Engineer: The target is zinc finger BED domain-containing protein 1 from Clupeocephala, possibly just one domain of it, and the binder is an antibody Fv.

Target: MAVNQVSRLLGKIRRAVSFFHRSTTAAHVLEQKQEMLHLPKHRLINDVATRWNSSYEMVERYLEQQSAVYSALSALKNKDIANLTDQEVRVTENVIEIMKPLKTVTTILSTETAPSVSMILPLKTMILKSMEQNDEDTPTVRELKHAIRENLQKRYSDAGLQDFLHKCTALDPRFKTLPHLDPVQVPVI

Starting design: VH: EVQLVESGPSLVKPSQTLSLTCSVTGDSITYEFWNWIRKFPGNKLEFMGYIYGKGRTYYKPSLKSRISITRDTSKNQYFLQLNSVTAEDTATYYCARGIRYSKKSPPTMDYWGQGTSVTVSS VL: DIQMTQTTSSLSASLGDGITISCRASQDVGTRLNWYQQKPDGTVKLLIYYAVILRSGVPSRFSGSGSGTDYSLTISNLEQEDIATYFCQQARKHPTTFGGGTKLEIK

The two are predicted to dock like this:
């Protein structure tokens, strides 16, 4: 349910971003609204279907510019490109906060020479910590965090795999003070 | 639709404790931010505080020594207690649902109660 | 605390006119600025958030503008139902604070 809601929301944002990229009239109106609102004159960012990090950048830029986008769409009166609803604005703000630690991990992995096995457990631990339930979380955020936690735990539940990853991490001096692994972990030789 | 209704005494004597109840329908008070706001004679609004999460609270610093906000989740109600009231606490008191658009920012009050008038007088 | 100022405490206007209500913050609130309507019967409604975004169900004759420390609410084509007191609120920094209100009367 929450995953489908977010997927539809990303599609809605993507359509708006594409509209501003394809119409010189719309782009001009957006720039005028950015100036009036004293926002940075940044272009909206398209995402790339094969990389969720580009969706983070699309959403982050959209939120940075959301007042200008709202004002521009209202002025243009284009019936095919709708503004976000009040609920959709709130969900978008929540999604960006959930996506932020995932972007951080992806950035770390893309800047290392070859994906390092020794980094898998520390990065998994960082993501799991950031997905802990917060009593400020909305039901939508709780569902999303739960889905992310379950996916990560399923992917790394094999005790043999966990033991291998733990050994690789323990040998890397960058991660000697790592948190303890979950109780299914087999002790190291 | 979310509805909030304030109830409590309309007259309170100085130095006593003002106690108000907010009854909420259409949403669970275990989600979002549940506020108390008052309007003084002359139309000045003052945010007082809110309760959220597992019963955590935030209070406006100038009221922190006198205010308590609590809740009963089984009745879907939350409460204001304001100690040691004076005539300056005479106001219309509102409960309001707050939603937050970004982490750590103050909430936006998207639903308000009708308000209840409270006079502090001998 | 961020002080919110609405220097005009009351306005009179005729049906069909447009009016503008001003709100000034003591420091930059970065478009984290809301507008509320309180009708004479005491009911309060959120009209605008993020300085410019109309809440669902609010008539399009309402609009918000401004940036930094200076914000405005504009009402065009005034109707009888617009008789109310209008408050701004900064939602940038705790504790949230409100303007002193502007009472609109229709002649």
């Amino acid at each position: 349910m929450a995953v489908n809601q977010v997927s539809r929301l990303l599609g809605k944002i993507r359509r708006a971003v594409s509209f501003f990229h394809r119409s010189t009239t719309a782009a001009h109106v957006l720039e005028q609204k950015q100036e009036m609102l004293h926002l940075p004159k940044h272009r909206l960012i398209n995402d790339v279907a094969t990389r969720w990090n580009s969706s983070y950048e699309m959403v982050e830029r959209y939120l940075e510019q959301q007042s200008a986008v709202y004002s521009a769409l209202s002025a243009l009166k284009n019936k095919d490109i709708a503004n976000l609803t009040d609920q959709e604005v709130r969900v978008t703000e929540n999604v960006i906060e959930i996506m932020k630690p995932l972007k951080t991990v992806t950035t770390i992995l893309s800047t290392e020479t070859a994906p390092s096995v020794s980094m898998i457990l520390p990065l998994k631990t960082m993501i799991l910590k950031s997905m802990e339930q917060n009593d400020e979380d909305t039901p939508t955020v709780r569902e999303l965090k739960h889905a992310i936690r379950e996916n990560l735990q399923k992917r790394y539940s094999d005790a043999g795999l966990q033991d291998f990853l733990h050994k690789c991490t323990a040998l890397d001096p960058r991660f000697k003070t790592l948190p303890h692994l979950d109780p299914v972990q087999v002790p190291v030789i | 639709e979310v509805q909030l209704v304030e109830s409590g005494p309309s007259l309170v004597k100085p130095s006593q404790t003002l106690s108000l109840t907010c009854s909420v329908t259409g949403d669970s008070i275990t989600y979002e931010f549940w506020n108390w706001i008052r309007k003084f004679p002359g139309n000045k609004l003052e945010f007082m505080g809110y309760i959220y999460g597992k019963g955590r609270t935030y209070y406006k610093p100038s009221l922190k020594s006198r205010i308590s906000i609590t809740r009963d989740t089984s009745k879907n109600q939350y409460f204001l207690q304001l100690n040691s009231v004076t005539a300056e606490d005479t106001a219309t008191y509102y409960c309001a649902r707050g939603i937050r658009y970004s982490k750590k920012s103050p909430p936006t009050m998207d639903y308000w109660g009708q308000g209840t008038s409270v006079t502090v007088s001998s | 605390d961020i002080q919110m100022t609405q220097t005009t405490s009351s306005l009179s206007a005729s049906l069909g006119d447009g009016i503008t209500i001003s709100c000034r913050a003591s420091q930059d609130v970065g478009t984290r600025l809301n507008w509320y309507q309180q009708k004479p019967d005491g009911t309060v409604k959120l009209l605008i958030y993020y300085a410019v975004i109309l809440r669902s169900g609010v008539p399009s004759r309402f609009s918000g503008s401004g940036s930094g420390t200076d914000y405005s609410l504009t009402i065009s084509n005034l109707e009888q139902e617009d008789i109310a007191t209008y408050f701004c609120q900064q939602a940038r920094k705790h504790p949230t604070t409100f303007g002193g209100g502007t009472k609109l009367e229709i002649k």

How does it sit?

Analyst: Every structure and outcome here is a model's prediction, with no experiment behind it. I call the binder's heavy chain HC and its light chain LC, each numbered sequentially; residues without a chain label are the target's.

HC E32 forms a salt bridge with R90, while HC I99 and Y101 pack around V89 and R90. HC R56 and R100 pair with the acidic loop residues D135 and E136. LC CDR-L2 lies against helical residues Q66, S67, Y70, D86 and E93, and framework residue LC S67 reaches L37 and H38.

Engineer: The first step combines HC Y52Q and LC I53K. What happens?

Analyst: Predicted affinity falls sharply. HC Y52, in CDR-H2, rested on E136, and LC I53, in CDR-L2, on Y70. The variant cannot be placed reliably, so its contacts are unknown. Trading two packing side chains for flexible polar ones may be the cost.

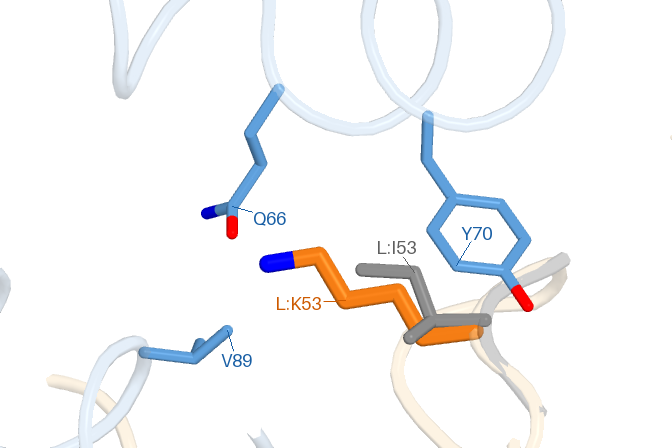
LC I53K laid onto the earlier pose near Q66, Y70 and V89, with the old side chain gray, the new one orange and target residues blue. In every panel, a dashed line is a polar contact in that particular model; a bond that most other predictions lack is treated as absent in the text.

Engineer: What about HC K103N with LC Y50A?

Analyst: Predicted affinity falls. Alanine at LC 50 keeps the hydrogen bond to S67 that runs through backbone, but gives up tyrosine's contacts with Q66 and E93. In CDR-H3, asparagine lies against E97, which lysine only grazed. HC K54 and R56 also lose their bonds to D135, so the cause could lie in either chain.

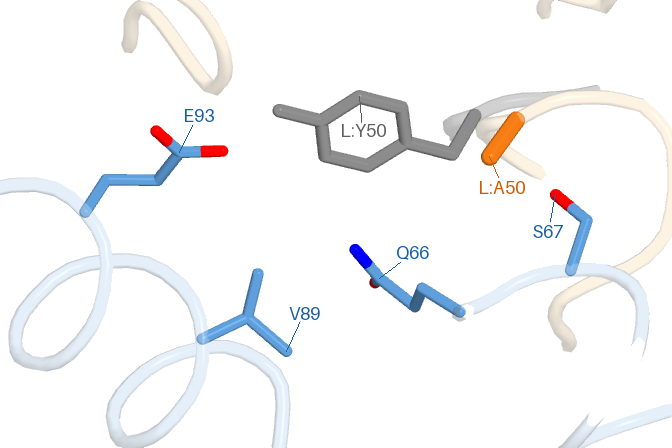
LC Y50A with Q66, S67, V89 and E93.

Engineer: And HC R56F plus HC R100H?

Analyst: There is a steep fall in predicted affinity. These arginines, in CDR-H2 and CDR-H3, formed salt bridges with D135 and E136, and neither replacement holds a lasting contact. An uncharged ring and a mostly neutral histidine probably offer the acidic loop too little.

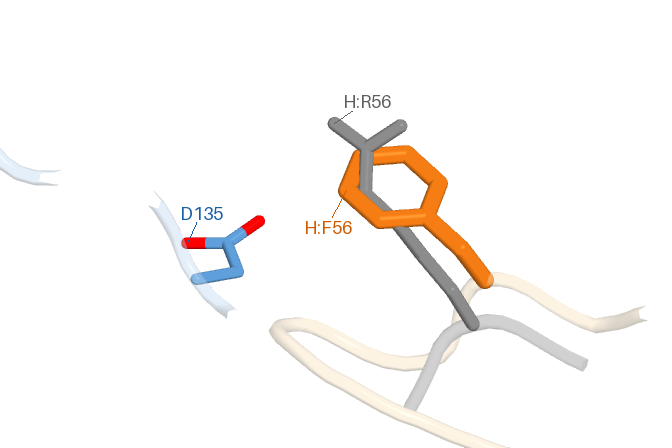
HC R56F with D135.

Engineer: How do HC K103L and LC V52P fare?

Analyst: Predicted affinity falls a long way. Leucine gains contacts with E93 and E97, and proline touches Y70 as well as valine's partner, S67. However, the binder shifts, and the hydrogen bonds from LC Y50 to E93 and HC K54 to D135 disappear. Proline's restricted backbone may disturb CDR-L2.

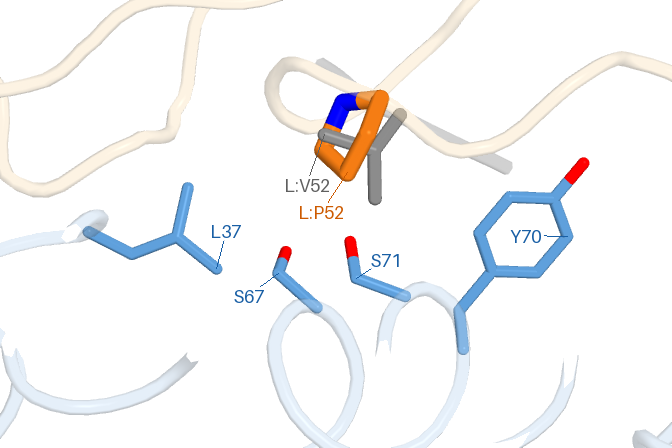
LC V52P with L37, S67, Y70 and S71.

Engineer: Next is HC R100Y with LC I53H.

Analyst: That pair makes predicted affinity fall. Tyrosine still lies against E136 and gains a backbone hydrogen bond with R90, but the salt bridge is gone. Histidine adds Q66 to isoleucine's contact with Y70. The lost charge or the more polar group beside Y70 could outweigh these additions.

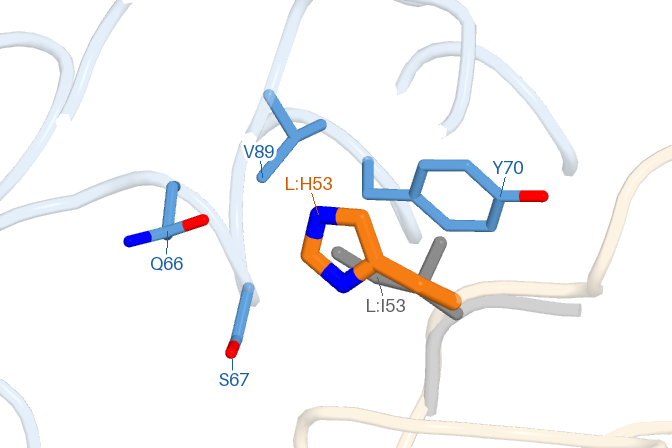
LC I53H with Q66, S67, Y70 and V89.

Engineer: What follows from HC Y31R and HC G53K?

Analyst: Predicted affinity falls heavily, and no dependable pose emerges. HC Y31, in CDR-H1, lay against P139 and R142, while HC G53 skimmed D135. Arginine could be repelled by R142, and lysine may not fit where glycine did.

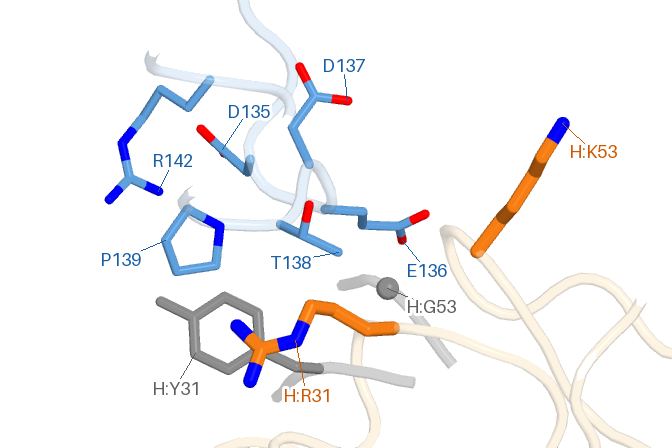
HC Y31R and G53K with D135, E136, P139 and R142.

Engineer: Take LC V52L with LC R55N.

Analyst: The fall in predicted affinity is large. Both sit in CDR-L2, where valine rested on S67 and arginine brushed D86. Leucine is longer and asparagine shorter and neutral, but with the binding mode uncertain, I cannot say which matters.

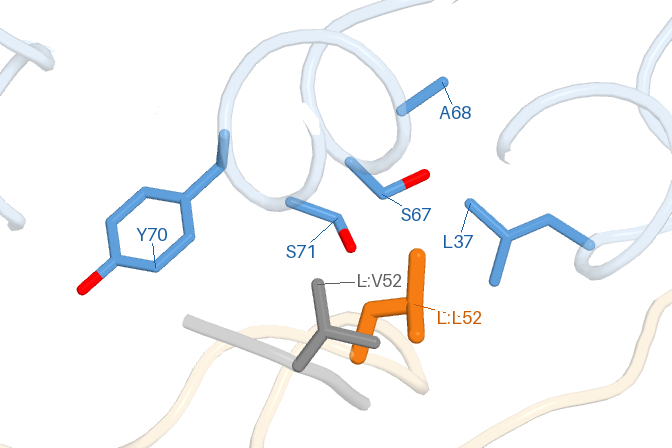
LC V52L with L37, S67, Y70 and S71.

Engineer: What do HC Y52K and HC G53R do?

Analyst: Predicted affinity falls. Lysine only grazes E136, where tyrosine packed, and arginine makes faint contact with N134 and E136. HC K54 and R56 lose their bonds to D135 too. Extra positive charge near an acidic loop seems of little use unless it is positioned to pair.

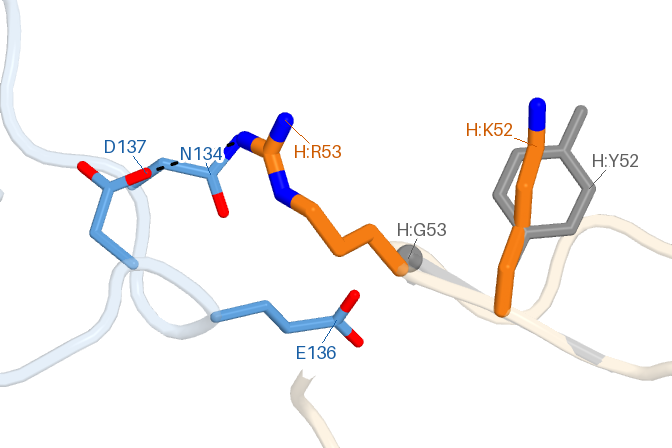
HC G53R and Y52K near N134, E136 and D137, with the old binder laid onto the new pose.

Engineer: How about HC G53S alongside LC V52L?

Analyst: Predicted affinity falls steeply, leaving no trustworthy pose. The glycine near D135 and the valine against S67 both grow. Serine is small, but glycine allows backbone angles that other residues resist, so either mutation could be responsible.

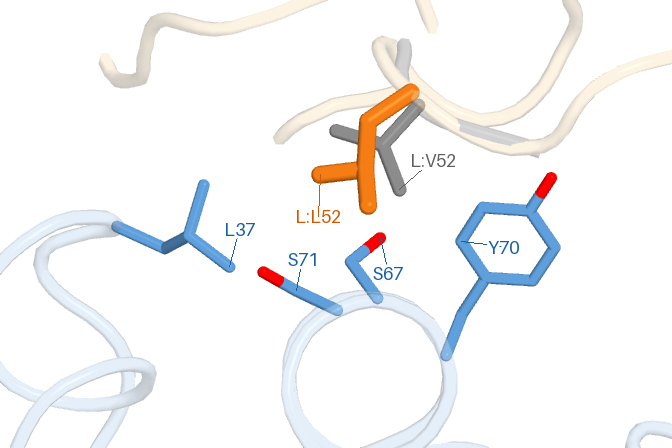
LC V52L beside L37, S67, Y70 and S71.

Engineer: And HC E32Q with LC V52L?

Analyst: Again predicted affinity falls sharply, and the placement is unresolved. Glutamine cannot make the salt bridge that HC E32, in CDR-H1, had with R90. Yet the leucine beside S67 accompanies other large losses, so this step does not establish that bridge's worth. The starting design remains the best design so far.

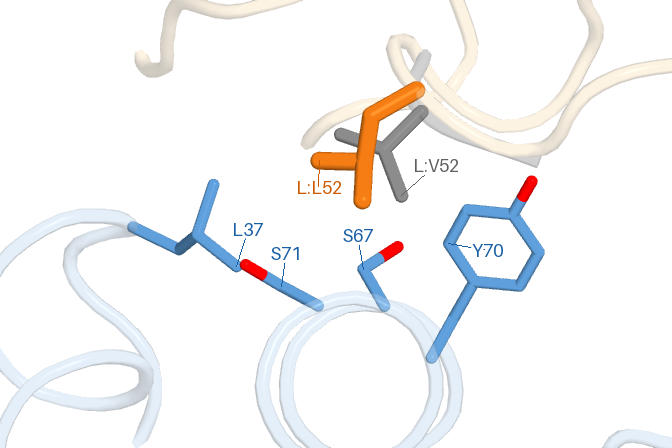
LC V52L among L37, S67, Y70 and S71.

Engineer: What comes of LC T31I and LC I53L?

Analyst: Predicted affinity rises, and both mutations are carried forward. Leucine packs against Q66 as well as Y70. In CDR-L1, isoleucine lightly touches L39, in addition to threonine's neighbors L37 and S67. LC R55 gains a salt bridge with D86, although LC Y49 and L54 lose hydrogen bonds. Nonpolar side chains plausibly suit these leucines and the tyrosine ring, but neither mutation can take sole credit.

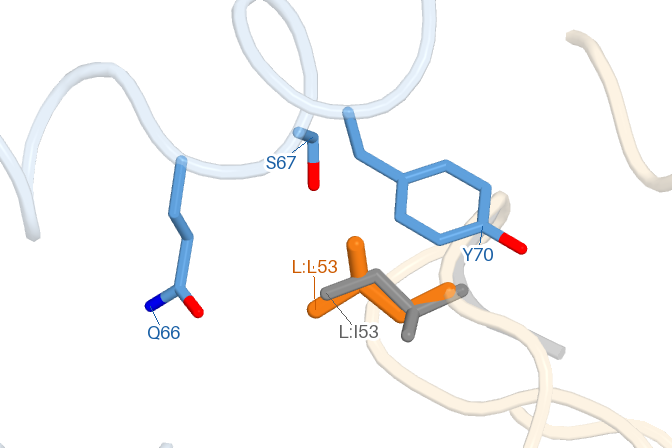
LC I53L with Q66, S67 and Y70.

Engineer: On that design, what about LC Y50R and LC S56R?

Analyst: Predicted affinity is about unchanged, so neither is kept. At LC 50, a salt bridge replaces the hydrogen bond to E93. At LC 56, arginine retains the backbone bond with D86 but swaps serine's other D86 hydrogen bond for one to Q87. These exchanges may roughly cancel.

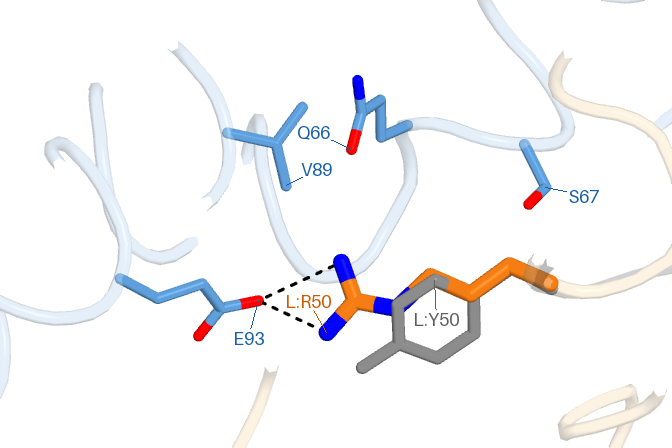
LC Y50R with Q66, S67, V89 and E93.

Engineer: Then LC Y50N with LC R55M?

Analyst: Predicted affinity rises, making this the best design so far. Asparagine keeps the backbone bond with S67 and lets go of E93. Methionine still lies against D86, without the salt bridge. HC Y31 gains packing on T138 and HC E32 on R90, while HC Y31 leaves R142 and HC Y52 and R100 lose their E136 contacts. The local contacts don't explain the gain; the interface may settle better overall.

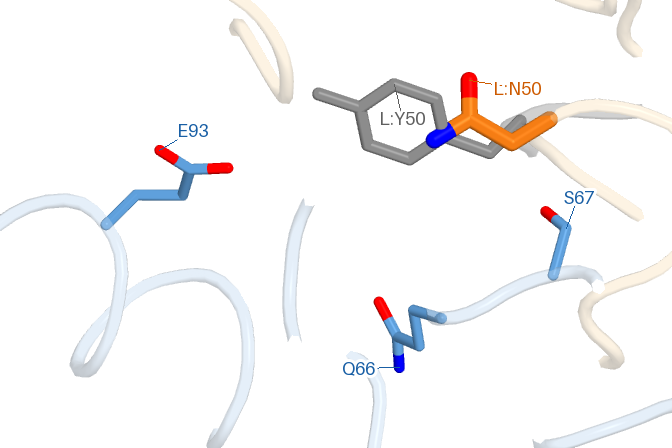
LC Y50N with Q66, S67 and E93.

Engineer: From there, what do HC Y101N and LC I31V give?

Analyst: They give a fall in predicted affinity. HC Y101, in CDR-H3, covered V89, whereas asparagine lies against E93 instead. Valine keeps the contact that isoleucine now has with L37. Uncovering hydrophobic V89 looks the likelier cost.

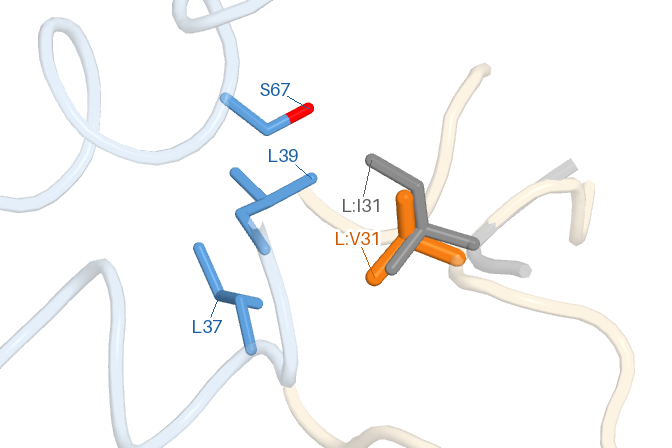
LC I31V with L37, L39 and S67.

Engineer: Consider HC T30L with LC L54F.

Analyst: Predicted affinity falls markedly. In CDR-H1, threonine skimmed D135 and E136, and leucine skims only D135. Phenylalanine packs against Y70, which LC L54 hardly reached, but HC R56 loses the salt bridge it now makes with E136. A greasy residue beside the acidic loop, or extra bulk in CDR-L2, may unsettle the fit.

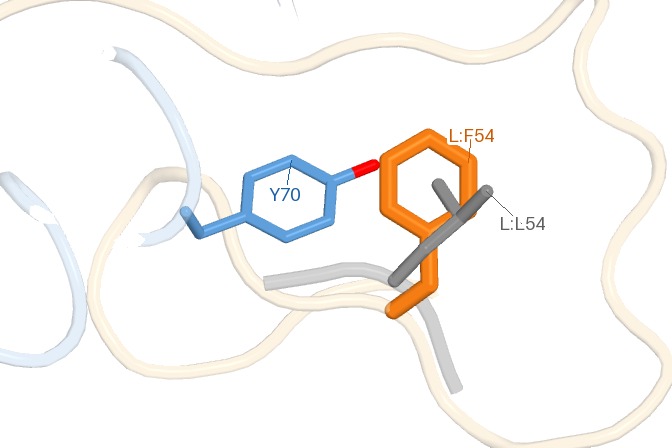
LC L54F with Y70.

Engineer: What about LC V52L with LC M55K?

Analyst: Predicted affinity falls substantially. Leucine reaches beyond S67 to L37 and Y70, and lysine restores a salt bridge with D86, but LC S67 loses its hydrogen bond to H38. The larger leucine may push the neighboring framework out of position.

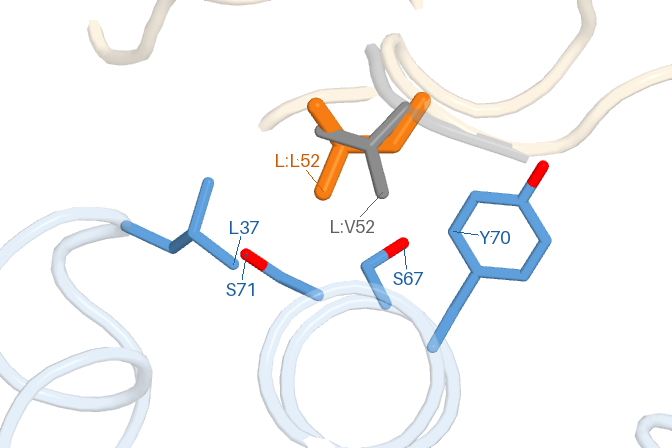
LC V52L next to L37, S67, Y70 and S71.

Engineer: And HC Y101V with LC L54F?

Analyst: The result is another large fall in predicted affinity, with no reliable pose. Valine may be too short to cover V89 as tyrosine did, and phenylalanine again adds bulk near Y70. Their effects cannot be separated.

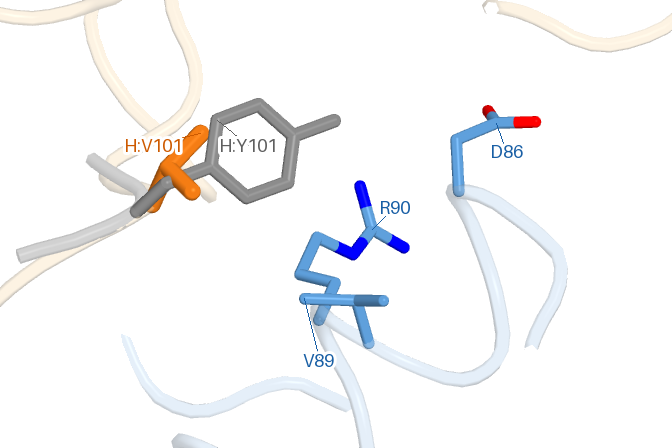
HC Y101V with D86, V89 and R90.

Engineer: Which design comes out best overall?

Analyst: The one carrying LC T31I, Y50N, I53L and R55M, with HC unchanged. Its predicted affinity is far above the start's, and its interface is modelled with confidence.

Final design: VH: EVQLVESGPSLVKPSQTLSLTCSVTGDSITYEFWNWIRKFPGNKLEFMGYIYGKGRTYYKPSLKSRISITRDTSKNQYFLQLNSVTAEDTATYYCARGIRYSKKSPPTMDYWGQGTSVTVSS VL: DIQMTQTTSSLSASLGDGITISCRASQDVGIRLNWYQQKPDGTVKLLIYNAVLLMSGVPSRFSGSGSGTDYSLTISNLEQEDIATYFCQQARKHPTTFGGGTKLEIK

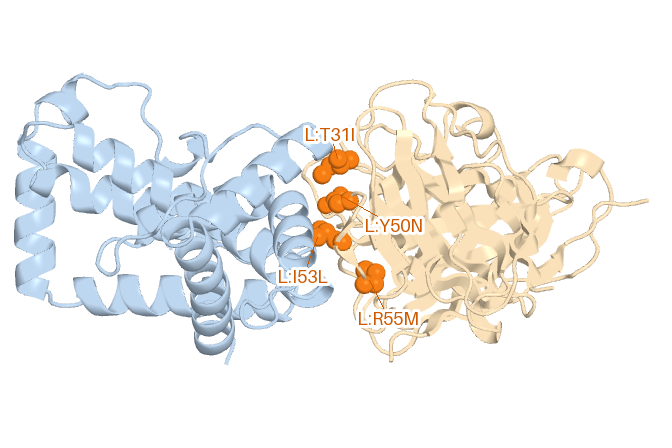
The whole final complex, with the target pale blue, the binder pale orange and side chains that differ from the start as orange spheres.

Engineer: So what does this target want from a binder?

Analyst: The predictions favor medium-sized nonpolar side chains along the LC contact surface: isoleucine at 31 against L37, valine at 52 against S67, leucine at 53 against Q66 and Y70, and methionine at 55 beside D86. Small polar residues supply hydrogen bonds, from LC N50 to S67, LC S56 to D86, and LC S67 to M36 and H38.

On HC, they favor keeping aromatic Y31 over D137 to P139, aromatic Y101 over V89, and nonpolar I99 against R90. Charges are paired, HC E32 with R90, HC R56 with E136 and HC K103 with E97, although HC R97 and K103 also sit near the like charges of R90 and K100.

Because mutations come in pairs, the warnings are inferences. The predictions disfavor leucine or proline at LC 52, lysine or histidine at LC 53, phenylalanine at LC 54, smaller residues at HC 101, and replacing HC Y52, G53 or R100. Above all, they favor preserving the fit of both chains over adding a local contact or salt bridge.